The target is an HTH LytTR-type domain-containing protein from Paenibacillus.

Target sequence: MISVTISPDRGEKLLEVDTILFIESQSSIQRIAMHTFDGVFYTVGPLGYWEMLFNNEGYRFYNVDRSYTINVDKLTGINFAFKLAEFANVQINKKMTCTMAGRRFNKVAEELRVLNPGIVISR

Starting nanobody, numbered sequentially along the chain: QLQLVESGGGLVQAGGSLRLSCTASGSTDRMGWFRQGPGKEREFVASINVASGRTYYVDSVKGRFTISRDNAKNTLYLQMNSLKSEDTAVYYCAALTLNILDSKVHWGKGTRVTVSS

Backbone model:
Amino acid sequence: MISVTISPDRGEKLLEVDTILFIESQSSIQRIAMHTFDGVFYTVGPLGYWEMLFNNEGYRFYNVDRSYTINVDKLTGINFAFKLAEFANVQINKKMTCTMAGRRFNKVAEELRVLNPGIVISR
Amino acid sequence: QLQLVESGGGLVQAGGSLRLSCTASGSTDRMGWFRQGPGKEREFVASINVASGRTYYVDSVKGRFTISRDNAKNTLYLQMNSLKSEDTAVYYCAALTLNILDSKVHWGKGTRVTVSS
């Protein structure tokens, strides 16, 4: 569990790391946004600190863009046309996406397919 | 089924401008423009996240092209300025729907843009 806030400035709560789909650097407000199906929660950065912390705890977080690091175990698909990482949960009828960097897309997509062979490729 | 109807293509001299339009028949999660030049594969040009308004561009068009959307009209635009001969292509509108069970990319029929020197 980690301490986060419900808004950028206040509303402390504890967040289970295995609910995190991806994390986002929001440079304009100097915050890291933790994206979950239950909402977006905030902490301070940098992005690489959280990636390293979670991976040291045995999670699999992978950087896909300057601003986005994803939880590989939550990844359900990759959209090749729009270059998106997709996170779907059919039981609650929700899908979330984040951008994958265009320059690295092919390399990162192939690595993610190896790490999580069950993901769906959309074109 | 989601339908995408493009318009605004044509012939323009190098350095000129065109504005492409694409009207969607239903709600969308993402919309974008792609293009296919002569003898080339289809390539990404620009996209917009409908909910956030965040935009994305391929490097070759940054500063020259602007993607935008009119939410009330459900219409996507591409303002193309400072056009070059290398911008000659069929331009396609594309979208992802909000339907979680519909994972495919929906494509328009395309509109031709020809940039003459």
């Amino acid at each position: 569990m980690i301490s986060v806030t419900i808004s950028p400035d206040r509303g402390e709560k504890l967040l289970e790391v295995d609910t995190i789909l991806f994390i986002e650097s929001q440079s304009s407000i100097q915050r890291i946004a933790m994206h979950t199906f239950d909402g977006v929660f905030y902490t301070v950065g940098p992005l690489g600190y959280w990636e390293m912390l979670f991976n040291n705890e045995g999670y699999r977080f992978y950087n896909v863009d300057r601003s986005y690091t994803i939880n590989v175990d939550k990844l359900t698909g990759i959209n090749f046309a729009f270059k998106l990482a997709e996170f779907a949960n059919v039981q609650i009828n929700k899908k979330m996406t984040c951008t994958m960097a265009g320059r690295r897309f092919n390399k990162v997509a192939e690595e993610l397919r190896v790490l999580n062979p069950g993901i769906v490729i959309s074109r | 089924q989601l339908q995408l109807v493009e318009s605004g293509g044509g012939l323009v001299q190098a350095g000129g401008s065109l504005r492409l339009s694409c009207t969607a028949s239903g709600s969308t999660d993402r919309m974008g423009w792609f293009r296919q030049g002569p003898g080339k594969e289809r390539e990404f040009v620009a996209s917009i996240n409908v909910a956030s308004g965040r935009t994305y561009y391929v490097d070759s068009v940054k500063g020259r092209f602007t993607i935008s959307r009119d939410n009330a009209k459900n219409t996507l635009y591409l303002q193309m300025n400072s056009l070059k001969s290398e911008d000659t292509a069929v331009y396609y509108c594309a979208a992802l729907t909000l339907n979680i069970l519909d994972s495919k990319v929906h494509w328009g029929k395309g509109t031709r843009v020809t940039v003459s020197s």

All structures and binding outcomes here are computed predictions, not measured results.

## Step 1: I100V

Q: What does shortening a side chain in the binder's CDR3 loop, I100V, do?

A: The design ranks better and becomes the incumbent. Valine keeps isoleucine's packing against target A88, N93, K94 and K95 and adds V90. Binder T97 and D102 gain backbone hydrogen bonds to target K95, suggesting a better-seated loop, although binder Y56 leaves target T99.

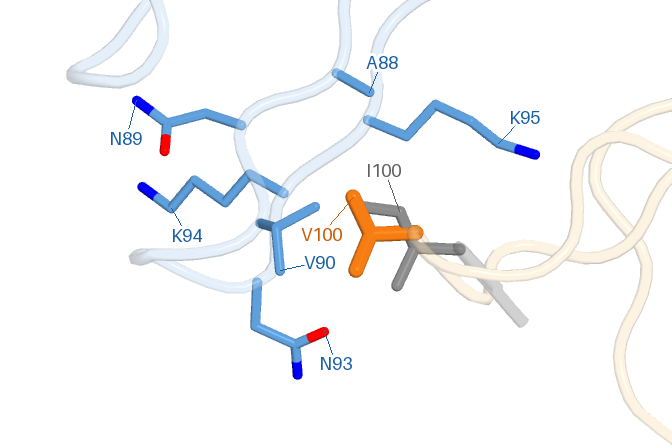
I100V beside target A88, V90, N93 and K95, with the old side chain gray, the new one orange and target residues blue. Dashes in these pictures mark polar contacts in a single prediction; only those that persist from model to model count as bonds in the text.

## Step 2: D29A, R54K, A94V

Q: How do D29A in CDR1, R54K in CDR2 and A94V at the base of CDR3 fare together?

A: They rank far worse. Binder position 29 loses its hydrogen bond to target T97, and lysine lacks arginine's slight contact with target Y68. Valine still meets target F82, but binder F34 no longer does. No single substitution can be blamed.

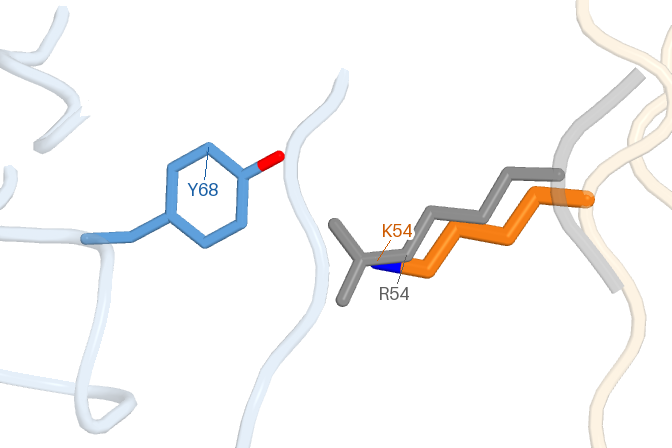
R54K near target Y68.

## Step 3: R30K

Q: In CDR1, how does R30K, one positive charge for another, compare?

A: The calculation disfavors it. Lysine lies against target F82 and L84 as arginine does, but misses the hydrogen bond to target T97. A backbone bond to target K95 also goes. Arginine's reach and bonding geometry seem to matter beyond its charge.

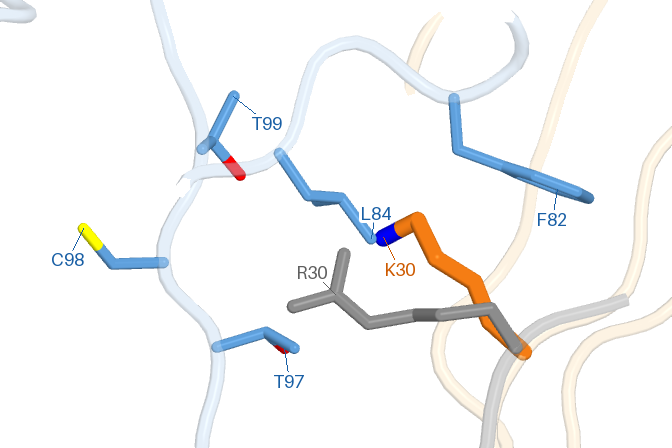
R30K with target F82, L84 and T97.

## Step 4: V105T

Q: What follows when V105T swaps a methyl for a hydroxyl late in CDR3?

A: This ranks better and is carried forward. Threonine stays against target A81, gives up target R123 and hydrogen-bonds to target N79. Offering that amide a partner with little change in size is the likely benefit.

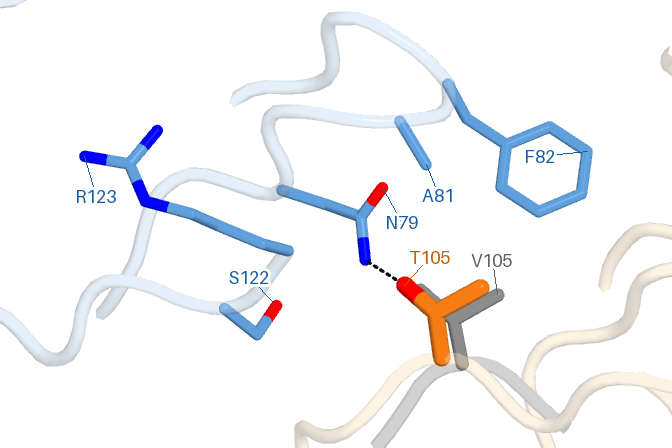
V105T among target N79, A81 and R123.

## Step 5: R30I, G32V, V100W, K104A

Q: What about R30I, G32V, V100W and K104A at once?

A: The set is strongly disfavored. No reliable binding arrangement emerges, so there are no new contacts to read. Isoleucine cannot make arginine's hydrogen bond to target T97, and added bulk at binder positions 32 and 100 may crowd the interface.

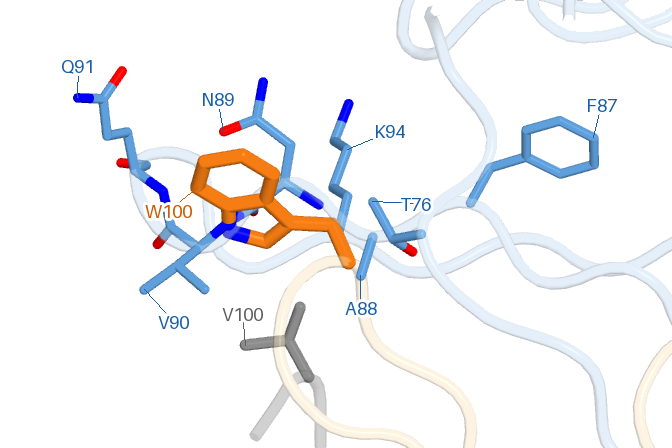
V100W laid onto the earlier design's pose, near target A88, V90 and K94.

## Step 6: N99T, L101T, K104I

Q: Where do the CDR3 substitutions N99T, L101T and K104I leave the design?

A: Favored by the calculation, it becomes the incumbent. Binder T99 forms a backbone hydrogen bond to target K95, which asparagine only grazes, while binder T97 loses its own. Binder position 101 loosens from target V90, and I104 has no lasting contact. Elsewhere, binder L98 packs against target K95, Y56 regains target T99, and D59 forms a salt bridge with target R103. The benefit may lie in this wider resettling.

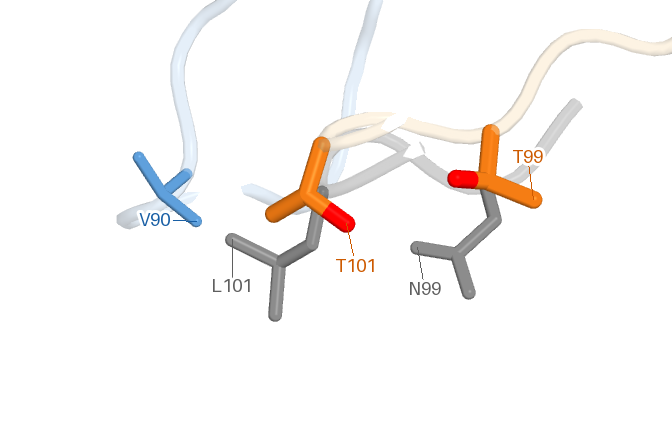
L101T and N99T, with target V90.

## Step 7: G32R

Q: What happens when G32R replaces a glycine just after CDR1?

A: The variant ranks far worse and yields no dependable pose. Glycine only brushes target F82, and there is probably no room near that ring for a long, charged side chain.

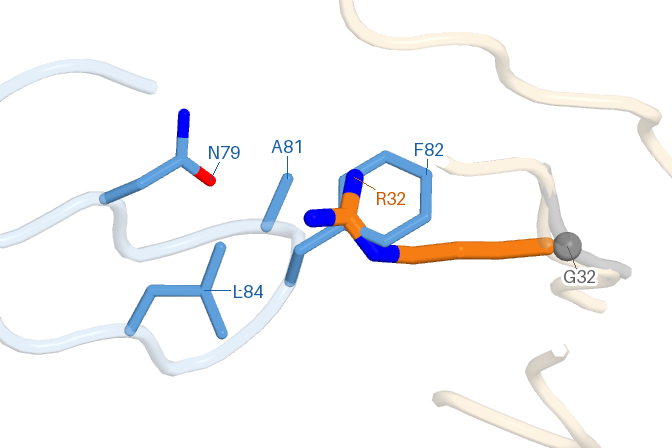
G32R superimposed on the earlier design's pose, by target N79, A81, F82 and L84.

## Step 8: T105W

Q: And an aromatic ring late in CDR3, T105W?

A: It is heavily disfavored, and the binder cannot be placed with confidence. Threonine fits against target A81 and F82 while bonding to target N79. Tryptophan is presumably too large for that space.

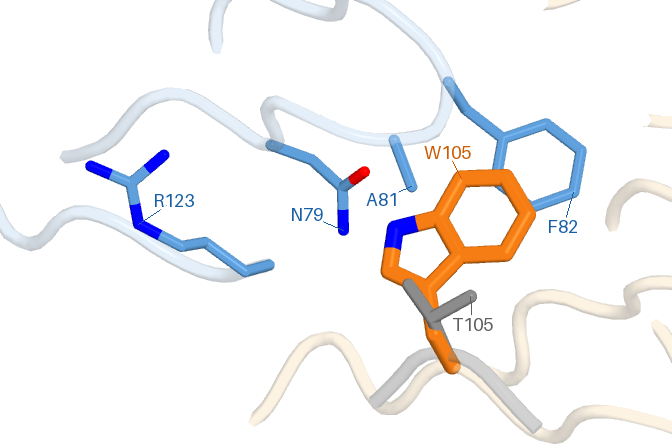
T105W placed on the earlier design's pose, near target N79, A81 and F82.

## Step 9: T28S, R30Y, S52D, T97V

Q: How do T28S, R30Y, S52D and T97V, spread over all three CDRs, compare with the incumbent?

A: They rank better, and all are kept. Tyrosine reproduces arginine's packing against target F82 and L84 and its hydrogen bond to target T97. The other substituted positions make no stable contact before or after. Binder L96 regains target N79, while T105 loses target N79 and A81, and S103 its backbone bond to target S122. An aromatic ring may suit this hydrophobic patch, but the contacts do not clearly explain the gain.

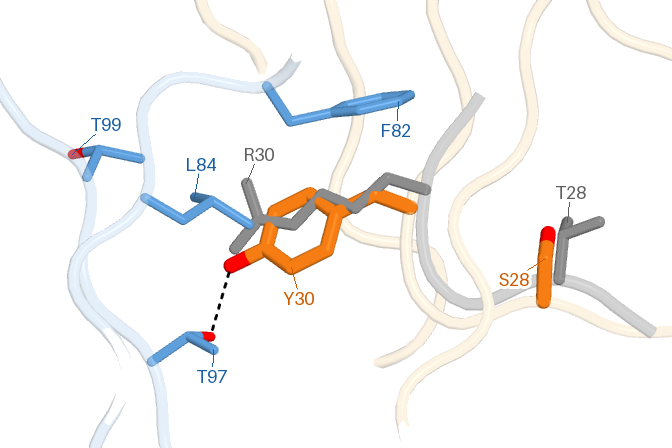
R30Y and T28S, with target F82, L84 and T97.

## Step 10: T105V

Q: What does returning to valine, T105V, do now?

A: The ranking is about level, so threonine stays. Either residue rests against target F82. The hydroxyl no longer bonds to target N79 in this incumbent, which may be why its earlier advantage has gone.

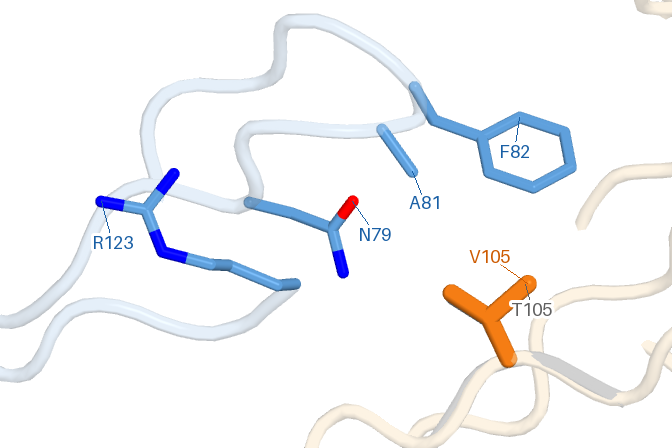
T105V beside target N79, A81 and F82.

## Step 11: A94G

Q: What is the effect of removing a methyl with A94G?

A: The ranking hardly moves, and alanine is retained. Its packing against target F82 fades to a light touch with glycine, so that methyl appears to contribute little.

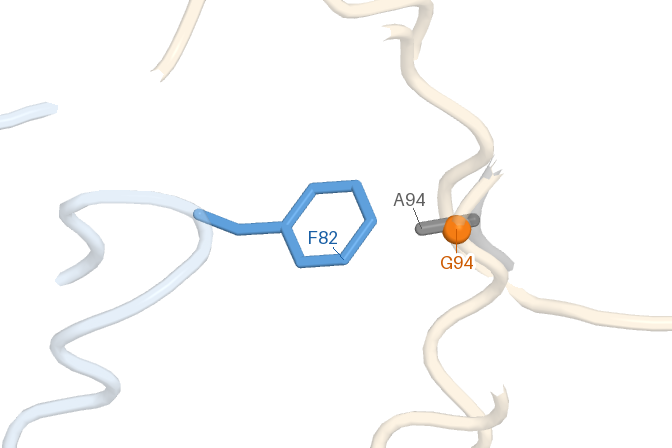
A94G next to target F82.

## Step 12: Y30A, V100T, T101L

Q: How does the calculation treat Y30A, V100T and T101L?

A: It disfavors them. Binder T100 adds a hydrogen bond to target N93, and L101 packs against target V90. Alanine keeps target F82 but loses target L84 and T97, losses that plausibly outweigh the additions.

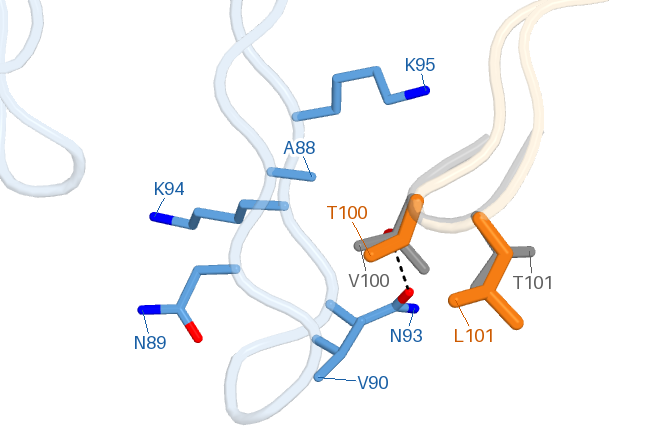
V100T and T101L near target V90, N93 and K95.

## Step 13: Y56F

Q: What comes of deleting a hydroxyl just past CDR2, Y56F?

A: The two designs rank about equally, and tyrosine remains. Both rings lie against target T99, suggesting that the hydroxyl is dispensable here.

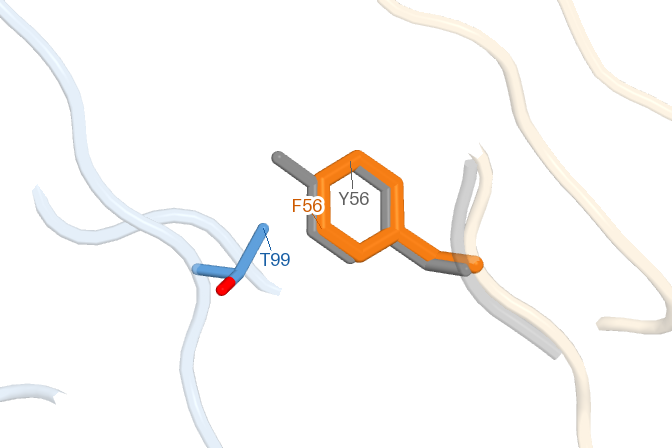
Y56F against target T99.

## Step 14: Y30F, L96N, S103N

Q: What if Y30F is combined with L96N and S103N in CDR3?

A: The result ranks far worse. Phenylalanine keeps the packing but has no hydroxyl for target T97, and binder N96 loses leucine's contact with target N79. Binder N103 trades serine's hydrogen bonds to target N79 and E86 for bonds to target K95 and S122. The new bonds apparently do not compensate, though the cost cannot be assigned to one substitution.

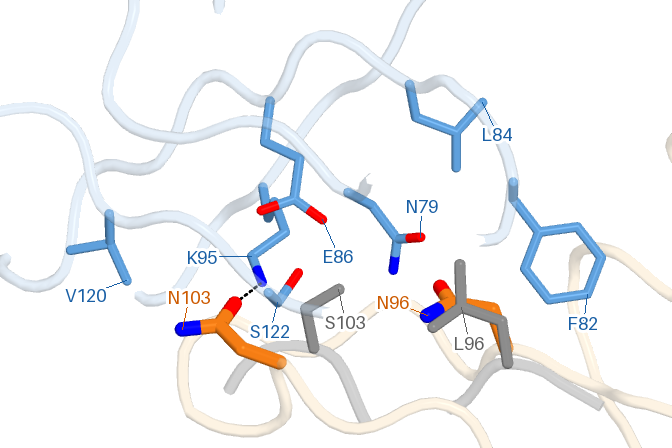
S103N and L96N among target N79, F82, E86, K95 and S122.

## Step 15: T99Q, V100F, S103H

Q: How does CDR3 respond to larger side chains, T99Q, V100F and S103H?

A: The calculation strongly disfavors them. Glutamine preserves the backbone bond to target K95, and phenylalanine extends the packing to target A88 and N89. Histidine, however, loses serine's bonds to target N79 and E86, and binder D102 lets go of target K95. These polar links may be worth more than extra packing.

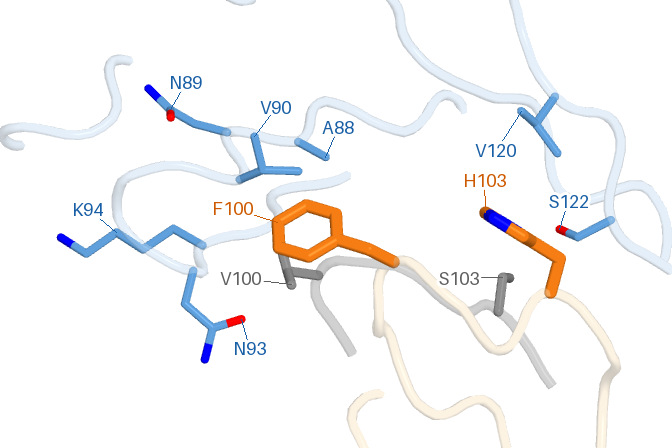
V100F and S103H, with target A88, N89, V90 and S122.

## Step 16: A94K

Q: What does a lysine at the base of CDR3, A94K, bring?

A: It ranks far worse. Lysine keeps target F82, adds target A81 and bonds to the backbone of target R123. Yet binder T105 loses target F82, and S103 shifts from target N79 to K95. Displacing neighbors and partly burying a charge are plausible costs.

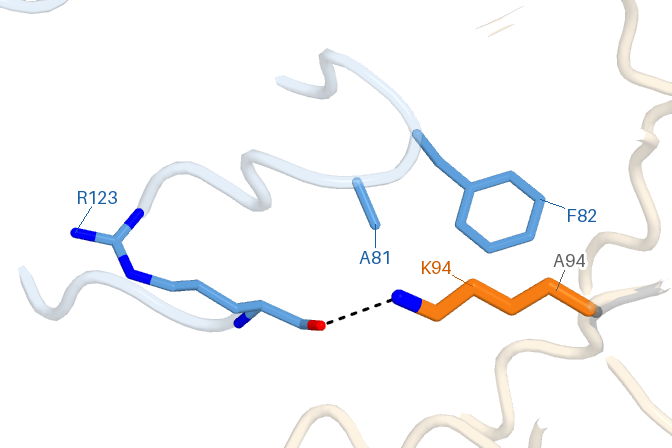
A94K beside target A81, F82 and R123.

## Step 17: Y30L, T99D, V100T, D102L

Q: Where does a design with Y30L, T99D, V100T and D102L land?

A: It is disfavored by a wide margin. Binder L30 covers target F82 and L84 without bonding to target T97. Binder D99 and T100 keep their predecessors' contacts, but L102 exchanges the backbone bond to target K95 for packing against target S122, and S103 loses target N79. Lost hydrogen bonds are again a possible cause.

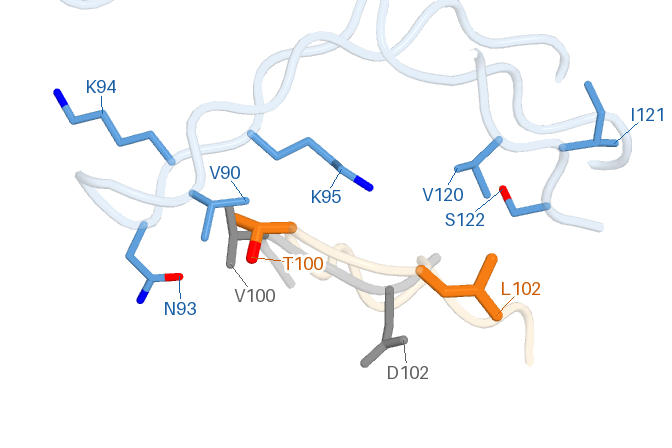
V100T and D102L near target V90, N93, K95 and S122.

## Step 18: N49D, D52S, D102E, S103R

Q: What happens when N49D, D52S, D102E and S103R rearrange the charges?

A: This variant ranks far worse. Binder positions 49 and 52 have no steady target partner either way, and E102 loses the backbone bond to target K95. Binder R103 forms a salt bridge with target E86 but sits close to the positive target K95, where repulsion may offset it.

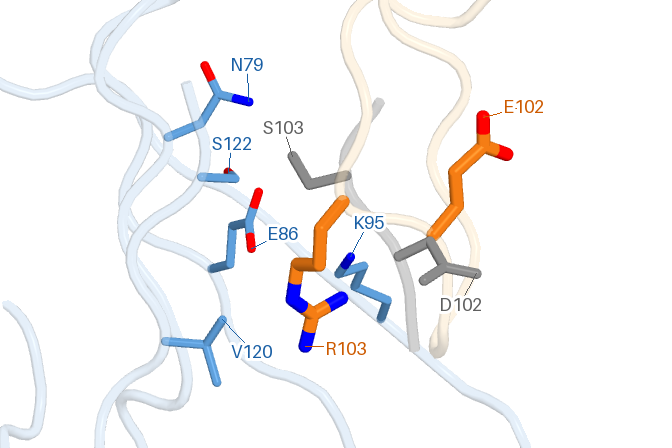
S103R and D102E, with target E86, K95, V120 and S122.

## Step 19: Y30I, R54S, L98S, T99N

Q: How do Y30I, R54S, L98S and T99N fare?

A: Together they are strongly disfavored. Isoleucine loses the hydrogen bond to target T97. Binder S54 lacks arginine's salt bridge to target E24 and hydrogen bond to target Y68. Binder S98 scarcely reaches target K95, though N99 keeps its backbone bond there. The penalty is probably shared.

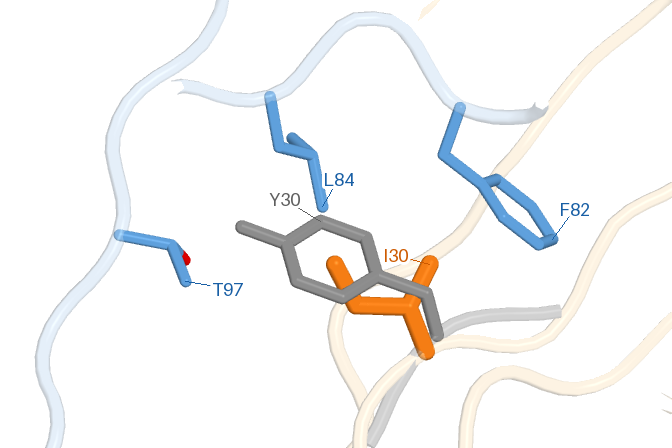
Y30I beside target F82, L84 and T97.

## What this target wants

The best design is the incumbent from step 9, which ranks far better than the start and has a confidently predicted interface. It carries T28S, R30Y, S52D, T97V, N99T, I100V, L101T, K104I and V105T.

Final sequence: QLQLVESGGGLVQAGGSLRLSCTASGSSDYMGWFRQGPGKEREFVASINVADGRTYYVDSVKGRFTISRDNAKNTLYLQMNSLKSEDTAVYYCAALVLTVTDSITHWGKGTRVTVSS

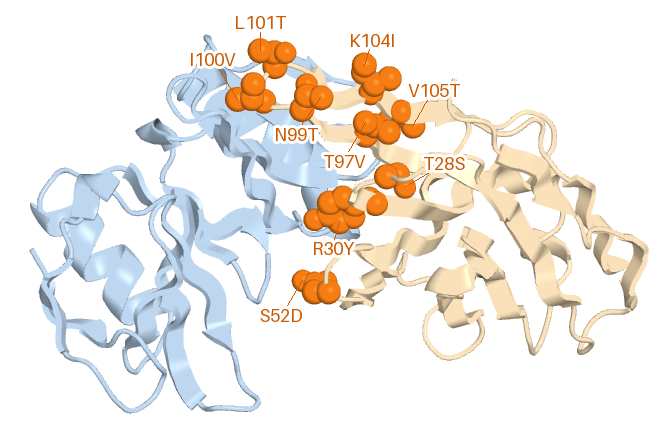
The final complex, target pale blue and binder pale orange, with side chains that differ from the start as orange spheres.

The predictions favor enclosing target F82 with binder Y30, F34, S47, A94, L96 and T105. Binder position 30 does best when it both packs against target F82 and L84 and hydrogen-bonds to target T97, as tyrosine and arginine do. Every variant without that bond ranks worse, although only R30K tests the position alone. Nearby, the binder's side chains are best kept small: glycine at 32, alanine or glycine at 94, and threonine or valine at 105.

Along CDR3, the favored arrangement puts valine at 100 against target V90 and N93, and serine at 103 between target N79 and E86. Target K95 is held by packing from binder L98 and backbone bonds from binder T99 and D102. Binder R54 pairs with target E24, and either tyrosine or phenylalanine at 56 covers target T99. Several of these preferences rest only on combined substitutions.

The calculation disfavors long charged or bulky residues at binder positions 32, 94 and 105, along with combinations that enlarge S103 or add packing at the expense of the hydrogen bonds to target T97 and K95.